User: The target is a DUF1064 domain-containing protein from Parasutterella.

Target sequence: MNKTETAFAAMLETRKRSGEIVDYWFEAVSFKIADNQCRYTPDFLVLLNDMSLVVFEVKGSFRIIADDAKVKCKVFSSKYPLQLYIVAPRPKKVGAGWECLSYTDEQPPINLN

Starting binder: MGELKYENKKLAIYYDNGKLKKVKKVEDPNDYVITIKEPSLDKLEGLSRKFFRLAFFIDEPEKYFSIEIKESPDGKTLTLIATLLKN

The two are predicted to dock like this:
């Protein structure tokens, strides 16, 4: 778990303790997205209070997302009925919290501020 | 009225107040293959069926999917394979 992922996990732990989410797991599930052993493992799986599951991919910056990672996230979002959110820390000048991107235009189901 | 919870080219899931309302049939050969690597998602709660229900918002997933569960030889992972039924 890198430094940015550790920070997101700390935020998720706070949300679990407050009851905003039920639970979360790091790199717990791998999804087949194409033949020839093409798989996607999201950084986090989160169980929400409505008993739904969502996944988060954590990046240090949206500018540094590798092309193959973008492809995997897009294919996953197209194939699986789980909502995927890509998150990165807000620039320090903007404030605390996380910026979010979704390929399905869904808003994240947790408070990222 | 049911709220559209998720949609892609092959699957549309309608959600109303935390409950599944409708699953649109999707075309073969879309196997869903999910490998569970984390022991805390473990077998204690019937994880394969619970995970599928939670991930796909489907009560009684056997009505819509043929579900096979494989344990790795070392016992550390579970692989769920779900194939949409013809009907």
């Amino acid at each position: 778990m890198n430094k940015t992922e550790t920070a997101f996990a700390a935020m998720l732990e706070t949300r679990k303790r407050s009851g905003e989410i039920v639970d979360y797991w790091f790199e717990a599930v791998s999804f087949k997205i194409a033949d020839n052993q093409c798989r996607y493992t999201p950084d986090f799986l989160v169980l929400l209070n409505d008993m739904s599951l969502v996944v988060f991919e954590v990046k240090g910056s949206f500018r540094i997302i590798a092309d193959d990672a973008k492809v995997k996230c897009k294919v996953f979002s197209s194939k699986y009925p789980l909502q995927l959110y890509i998150v990165a820390p807000r620039p320090k000048k903007v404030g605390a919290g996380w910026e979010c991107l979704s390929y399905t235009d869904e808003q994240p189901p947790i408070n990222l501020n | 009225m049911g709220e559209l919870k998720y949609e892609n080219k092959k699957l549309a899931i309608y959600y109303d107040n935390g409950k599944l309302k409708k699953v649109k049939k999707v075309e073969d050969p879309n196997d869903y293959v999910i490998t569970i690597k984390e022991p805390s998602l473990d077998k204690l709660e019937g994880l394969s069926r619970k995970f599928f229900r939670l991930a796909f918002f489907i009560d009684e997933p056997e009505k819509y999917f043929s579900i096979e569960i494989k344990e790795s030889p070392d016992g550390k992972t579970l692989t769920l394979i779900a194939t949409l039924l013809k009907n």

Advisor: All structures and binding effects here are computed, and would need confirming by experiment.

User: Is changing the binder's tyrosine 32 to histidine and phenylalanine 57 to tyrosine likely to harm binding?

Advisor: Yes, it is predicted to be harmful. Tyr32, on the binder's fourth strand, rests against target Tyr80, and loop residue Phe57 meets target Ser52. Both replacements are more polar, but the mutant has no reliable pose to show which matters.

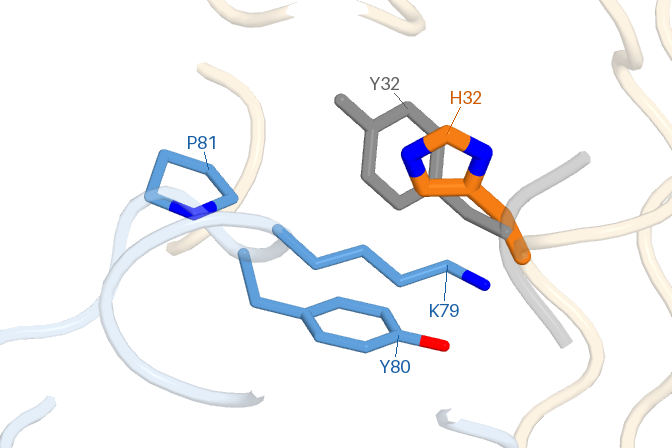
Tyrosine 32 to histidine near target Lys79, Tyr80 and Pro81, with the old side chain gray, the new orange and the target blue. Each close-up shows one of several predicted models, with close polar atoms joined by dashes; the text counts only contacts that most of the models share.

User: How would leucine 11 to phenylalanine, leucine 41 to valine and phenylalanine 56 to arginine change engagement?

Advisor: They weaken predicted engagement, leaving the pose uncertain. Strand residue Leu11 and helix residue Phe56 contact target Pro81, while helix residue Leu41 meets target Trp25 and Leu45. Valine's shorter reach or arginine's charge may suit these nonpolar patches poorly.

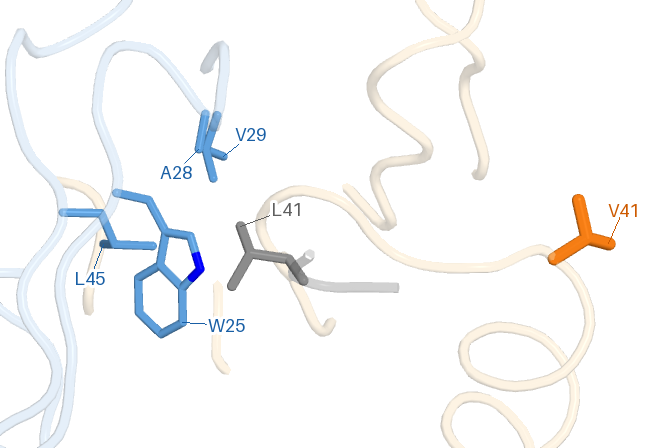
Leucine 41 to valine, overlaid on the earlier pose, near target Trp25 and Leu45.

User: Is the effect of phenylalanine 51 to histidine with alanine 55 to tyrosine positive, negative or null?

Advisor: Negative for predicted affinity, with no dependable pose. On the helix, Phe51 lies against target Phe31 and Leu53, and Ala55 against target Leu82. Histidine is less hydrophobic, and tyrosine may be too bulky.

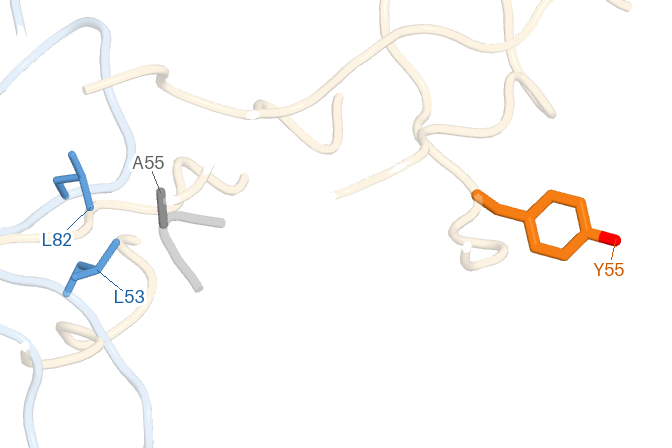
Alanine 55 to tyrosine, overlaid on the earlier pose, near target Leu53 and Leu82.

User: Does tyrosine 32 to aspartate with leucine 54 to isoleucine make a stronger binder or a weaker one?

Advisor: A weaker one, by prediction, and its placement is unclear. Aspartate removes the ring that meets target Tyr80. Isoleucine reshapes a helix side chain touching target Leu47, Met51 and Leu53. Either could be responsible.

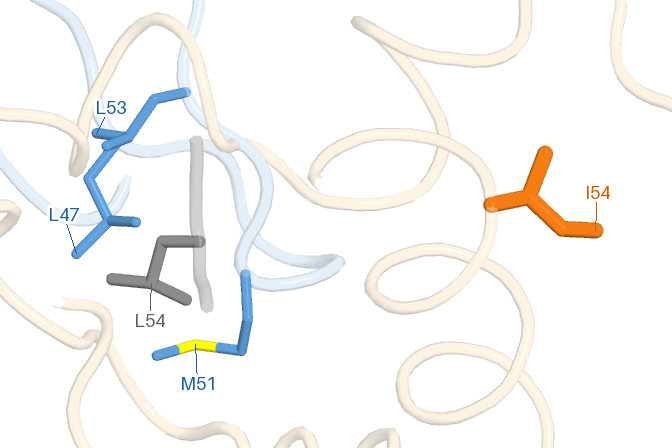
Leucine 54 to isoleucine, overlaid on the earlier pose, near target Leu47, Met51 and Leu53.

User: With lysine 9 to glycine, lysine 25 to proline and leucine 54 to glycine, would binding get stronger?

Advisor: Yes, much stronger in the prediction, so this becomes the working design. Gly54 trades leucine's hydrophobic contacts for a backbone hydrogen bond with target Leu53. Loop position 9 stays clear of the target, and Pro25, on the third strand, only brushes target Ser78.

The pose shifts: binder Tyr6 and Asn8 lose some contacts, while binder Lys22 and Lys24 reach target Pro81, and Lys24 bonds to target Ser77's backbone. Removing leucine's bulk may permit this, though no edit is tested alone.

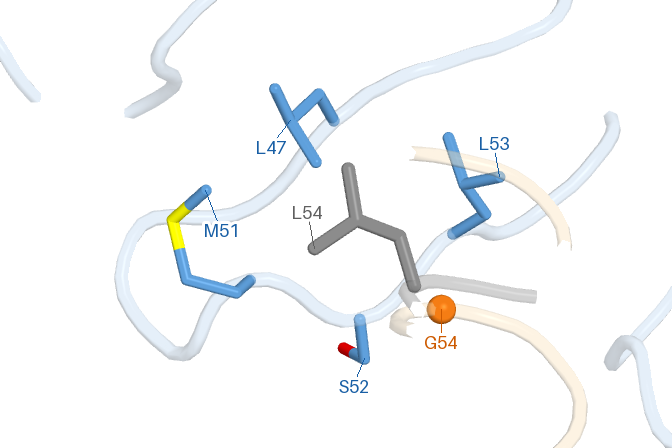
Leucine 54 to glycine near target Leu47, Met51, Ser52 and Leu53.

User: Does the mutant with threonine 35 to glutamine and lysine 50 to tyrosine bind more tightly than the working design?

Advisor: No, less tightly, as modelled. Strand residue 35 keeps its backbone pairing with target Ser30 but loses a hydrogen bond to target Arg39. Helix residue 50 keeps target Leu47 but exchanges Trp25 for Met51. Either loss could contribute.

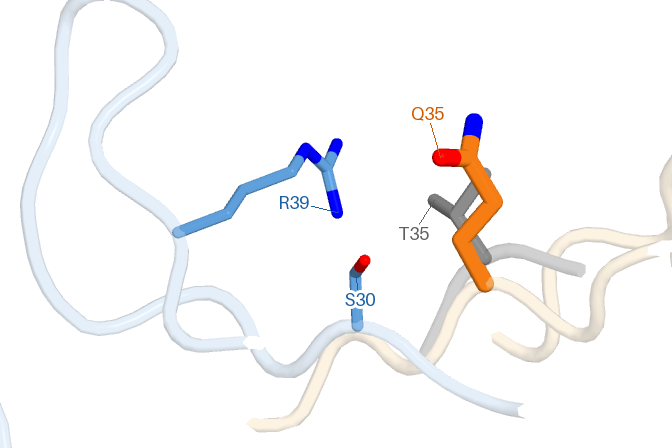
Threonine 35 to glutamine near target Ser30 and Arg39.

User: Are lysine 24 to glutamine and valine 33 to leucine likely to be harmful?

Advisor: Yes, likely very harmful. Lys24 hydrogen-bonds to the backbone of target Ser77 and Ser78, at a helix end where positive charge is generally welcome. Neutral glutamine makes no lasting contact. Leu33 still pairs with target Lys32 but loses valine's backbone bond to target Tyr80.

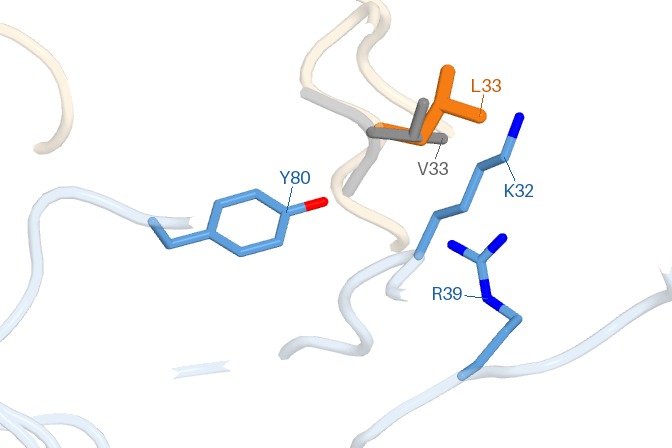
Valine 33 to leucine near target Lys32, Arg39 and Tyr80.

User: How would isoleucine 34 to tyrosine and phenylalanine 51 to tyrosine change engagement?

Advisor: They weaken it in the model. Strand residue 34 keeps target Phe31 but loses Val29. Residue 51 keeps Phe31 and trades target Tyr80 for Val29, Leu53 and Leu82. Despite that wider contact, hydroxyl groups may be costly in this hydrophobic patch.

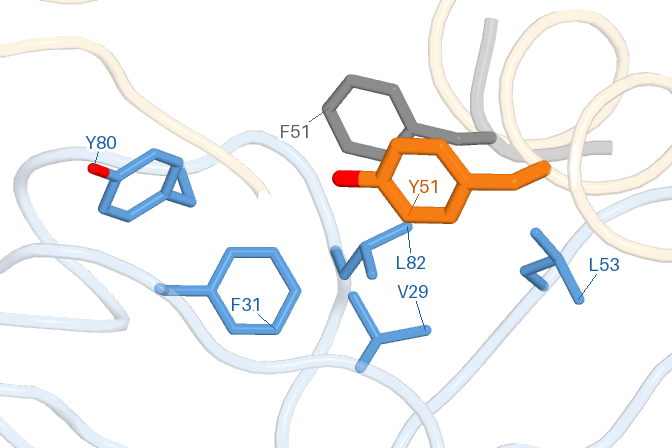
Phenylalanine 51 to tyrosine near target Val29, Phe31, Leu53, Tyr80 and Leu82.

User: What is the effect on affinity of lysine 22 to valine with valine 33 to methionine?

Advisor: Strongly negative, as computed, and no trustworthy pose emerges. Valine may be too short to reach target Pro81 as Lys22 does. Methionine, like leucine earlier, lacks the beta-branching that probably steadies the strand beside target Lys32.

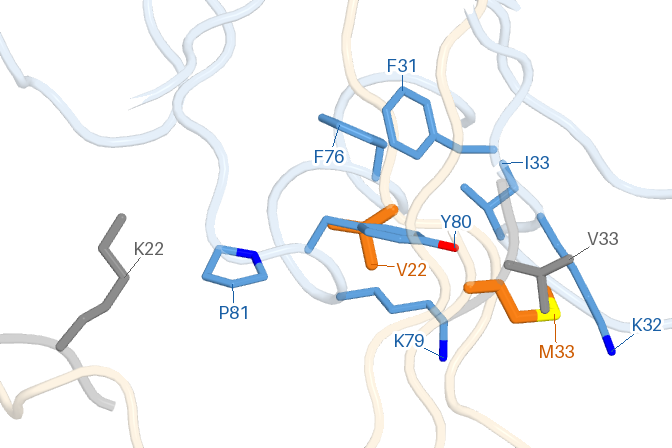
Valine 33 to methionine and lysine 22 to valine, overlaid on the earlier pose, near target Lys32, Tyr80 and Pro81.

User: Is a mutant with isoleucine 13 to aspartate, lysine 22 to isoleucine and lysine 24 to isoleucine stronger or weaker?

Advisor: Far weaker by prediction, without a settled pose. All three strand residues contact target Pro81 in the working design. Aspartate puts charge beside that nonpolar ring, and isoleucine cannot make Lys24's side-chain hydrogen bonds.

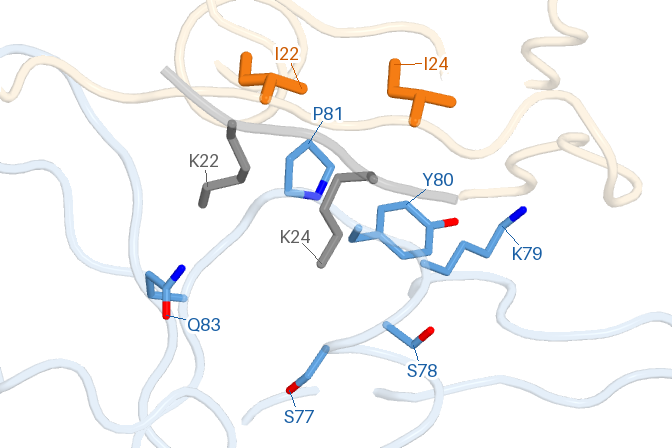
Lysines 22 and 24 to isoleucine, overlaid on the earlier pose, near target Ser77, Ser78 and Pro81.

User: If the binder carried leucine 47 to lysine and phenylalanine 56 to isoleucine, would binding strengthen?

Advisor: No, it is expected to weaken sharply, and the pose is unresolved. Helix residue Leu47 grazes target Val29 and Leu45, poor neighbours for a charge. Isoleucine removes the aromatic face that Phe56 offers target Pro81.

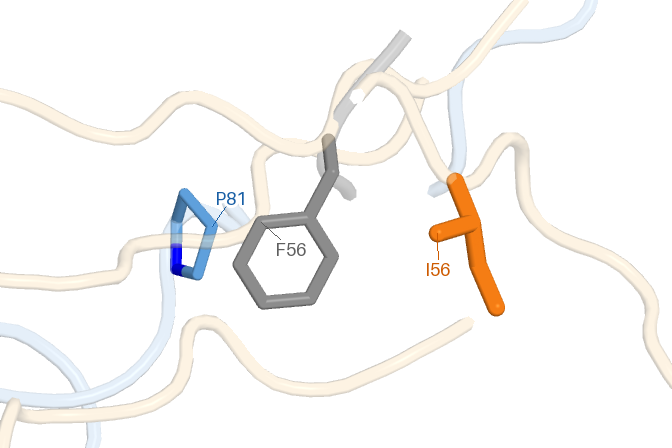
Phenylalanine 56 to isoleucine, overlaid on the earlier pose, near target Pro81.

User: Do lysine 22 to phenylalanine, glutamate 38 to lysine and glutamate 45 to lysine give tighter binding?

Advisor: No, predicted binding is far looser, with no credible pose. Only Lys22 has a steady contact, with target Pro81. Glu38 on the strand and Glu45 on the helix have none, so contacts cannot say whether the charge reversals matter.

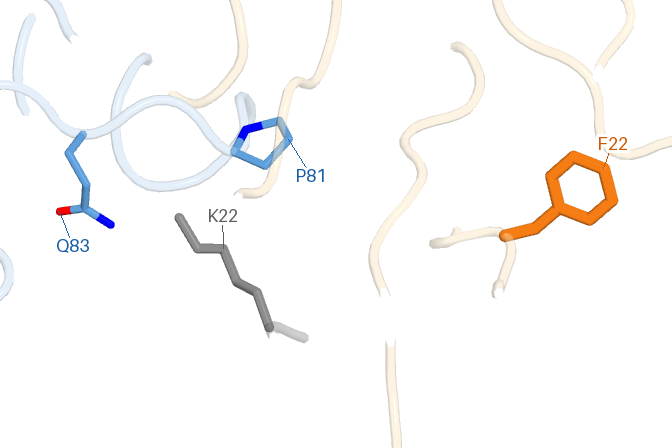
Lysine 22 to phenylalanine, overlaid on the earlier pose, near target Pro81 and Gln83.

User: Are glutamate 27 to serine and threonine 35 to isoleucine likely to be harmful?

Advisor: No, likely beneficial, and both join the working design. Ile35 keeps the backbone pairing with target Ser30 and replaces the hydrogen bond to target Arg39 with side-chain packing against both. That suggests nonpolar contact serves well here. However, loop residue Ser27 now skims target Lys79, and binder Glu45 bonds to target Trp25, so credit is uncertain.

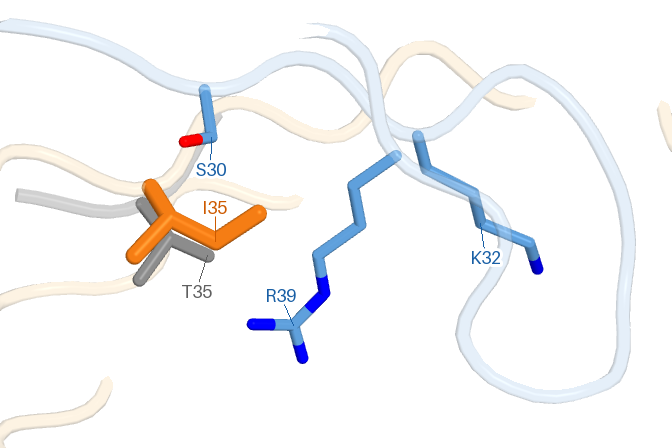
Threonine 35 to isoleucine near target Ser30, Lys32 and Arg39.

User: How would lysine 24 to isoleucine and glycine 54 to methionine change engagement?

Advisor: They greatly weaken predicted engagement. Ile24 still touches target Pro81 but loses the bond to target Ser77, which binder Lys22 takes over. Met54 keeps its backbone bond and regains leucine's former partners, target Leu47, Met51 and Leu53. Filling that space does not rescue the mutant.

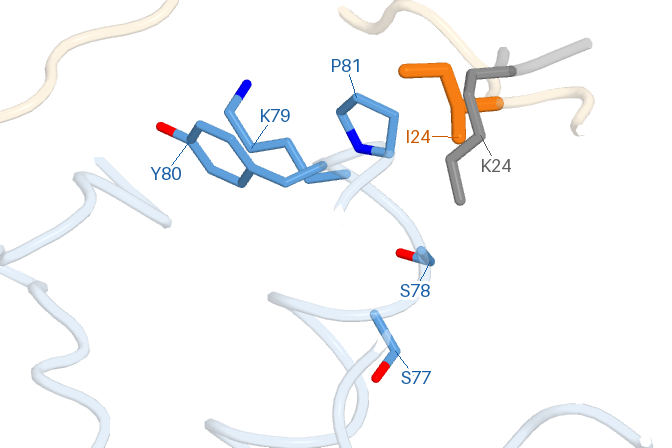
Lysine 24 to isoleucine near target Ser77, Ser78 and Pro81.

User: What effect do isoleucine 13 to methionine, isoleucine 36 to alanine and alanine 55 to leucine have on affinity?

Advisor: A large negative one in the prediction, leaving the pose in doubt. Ile13 meets target Pro81, and strand residue Ile36 lightly touches target Ala28. Ala55 already reaches target Pro81 and Leu82, so leucine may crowd them.

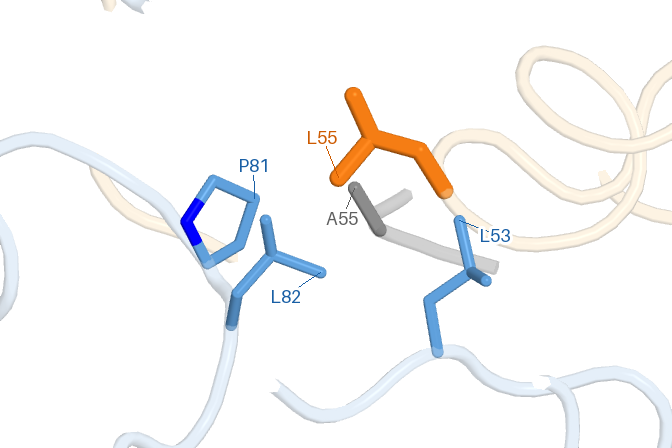
Alanine 55 to leucine, overlaid on the earlier pose, near target Leu53, Pro81 and Leu82.

User: Does valine 23 to glutamate with lysine 37 to threonine make a stronger binder or a weaker one?

Advisor: A stronger one, as modelled, so both enter the working design. Strand position 23 makes no steady contact either way. Thr37 keeps the backbone bond to target Ala28 but loses lysine's side-chain contact. Elsewhere, binder Lys24 and Tyr32 gain contacts with target Lys79. Threonine's preference for strands may help, but the edited residues' contacts don't explain the gain.

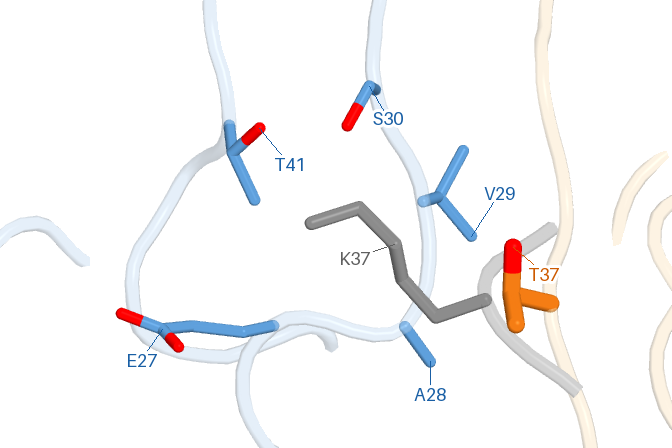
Lysine 37 to threonine near target Ala28, Val29 and Ser30.

User: With aspartate 31 to proline, isoleucine 35 to threonine and alanine 55 to isoleucine, would binding get stronger?

Advisor: No, it is predicted to weaken. Proline removes loop residue Asp31's salt bridge with target Lys32, and Thr35 gives up side-chain contact with target Ser30 and Arg39. Ile55 adds target Pro81, but binder Phe51 loses target Leu82, perhaps through crowding.

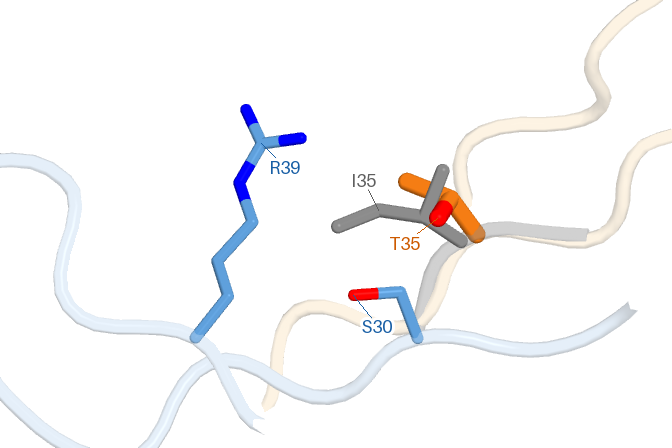
Isoleucine 35 to threonine near target Ser30 and Arg39.

User: Which design is best overall?

Advisor: The working design carrying Gly9, Glu23, Pro25, Ser27, Ile35, Thr37 and Gly54. Its interface is confidently modelled, and it is predicted to bind far better than the start.

Final binder: MGELKYENGKLAIYYDNGKLKKEKPVSDPNDYVIIITEPSLDKLEGLSRKFFRGAFFIDEPEKYFSIEIKESPDGKTLTLIATLLKN

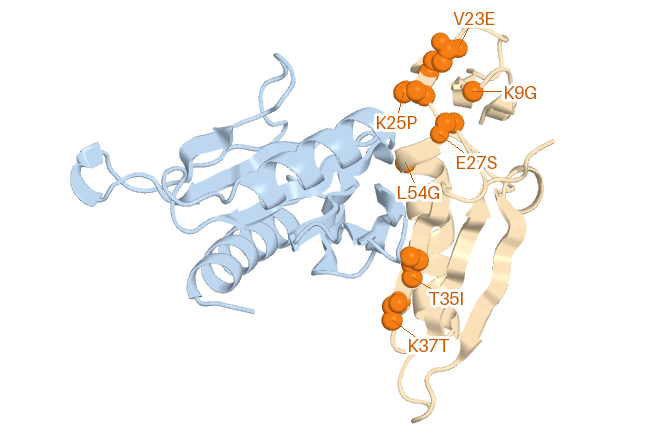
The final complex, with the target pale blue, the binder pale orange and changed side chains as orange spheres.

User: What does this target want from a binder?

Advisor: The predictions favor a strand paired with target Ala28, Ser30 and Lys32 through beta-branched Thr37, Ile35 and Val33, with Asp31 supplying a salt bridge. They favor hydrophobic Ile34 and Phe51 against target Phe31, and aromatic Tyr32 beside target Tyr80. Binder Ile13, Lys22, Lys24 and Phe56 surround target Pro81, with Lys24 also bonding to target Ser77's backbone.

They disfavor bulk at binder positions 54 and 55, replacing Lys22 or Lys24, and adding polar or charged groups to the hydrophobic contacts. Since every mutant combines edits, each preference remains an inference.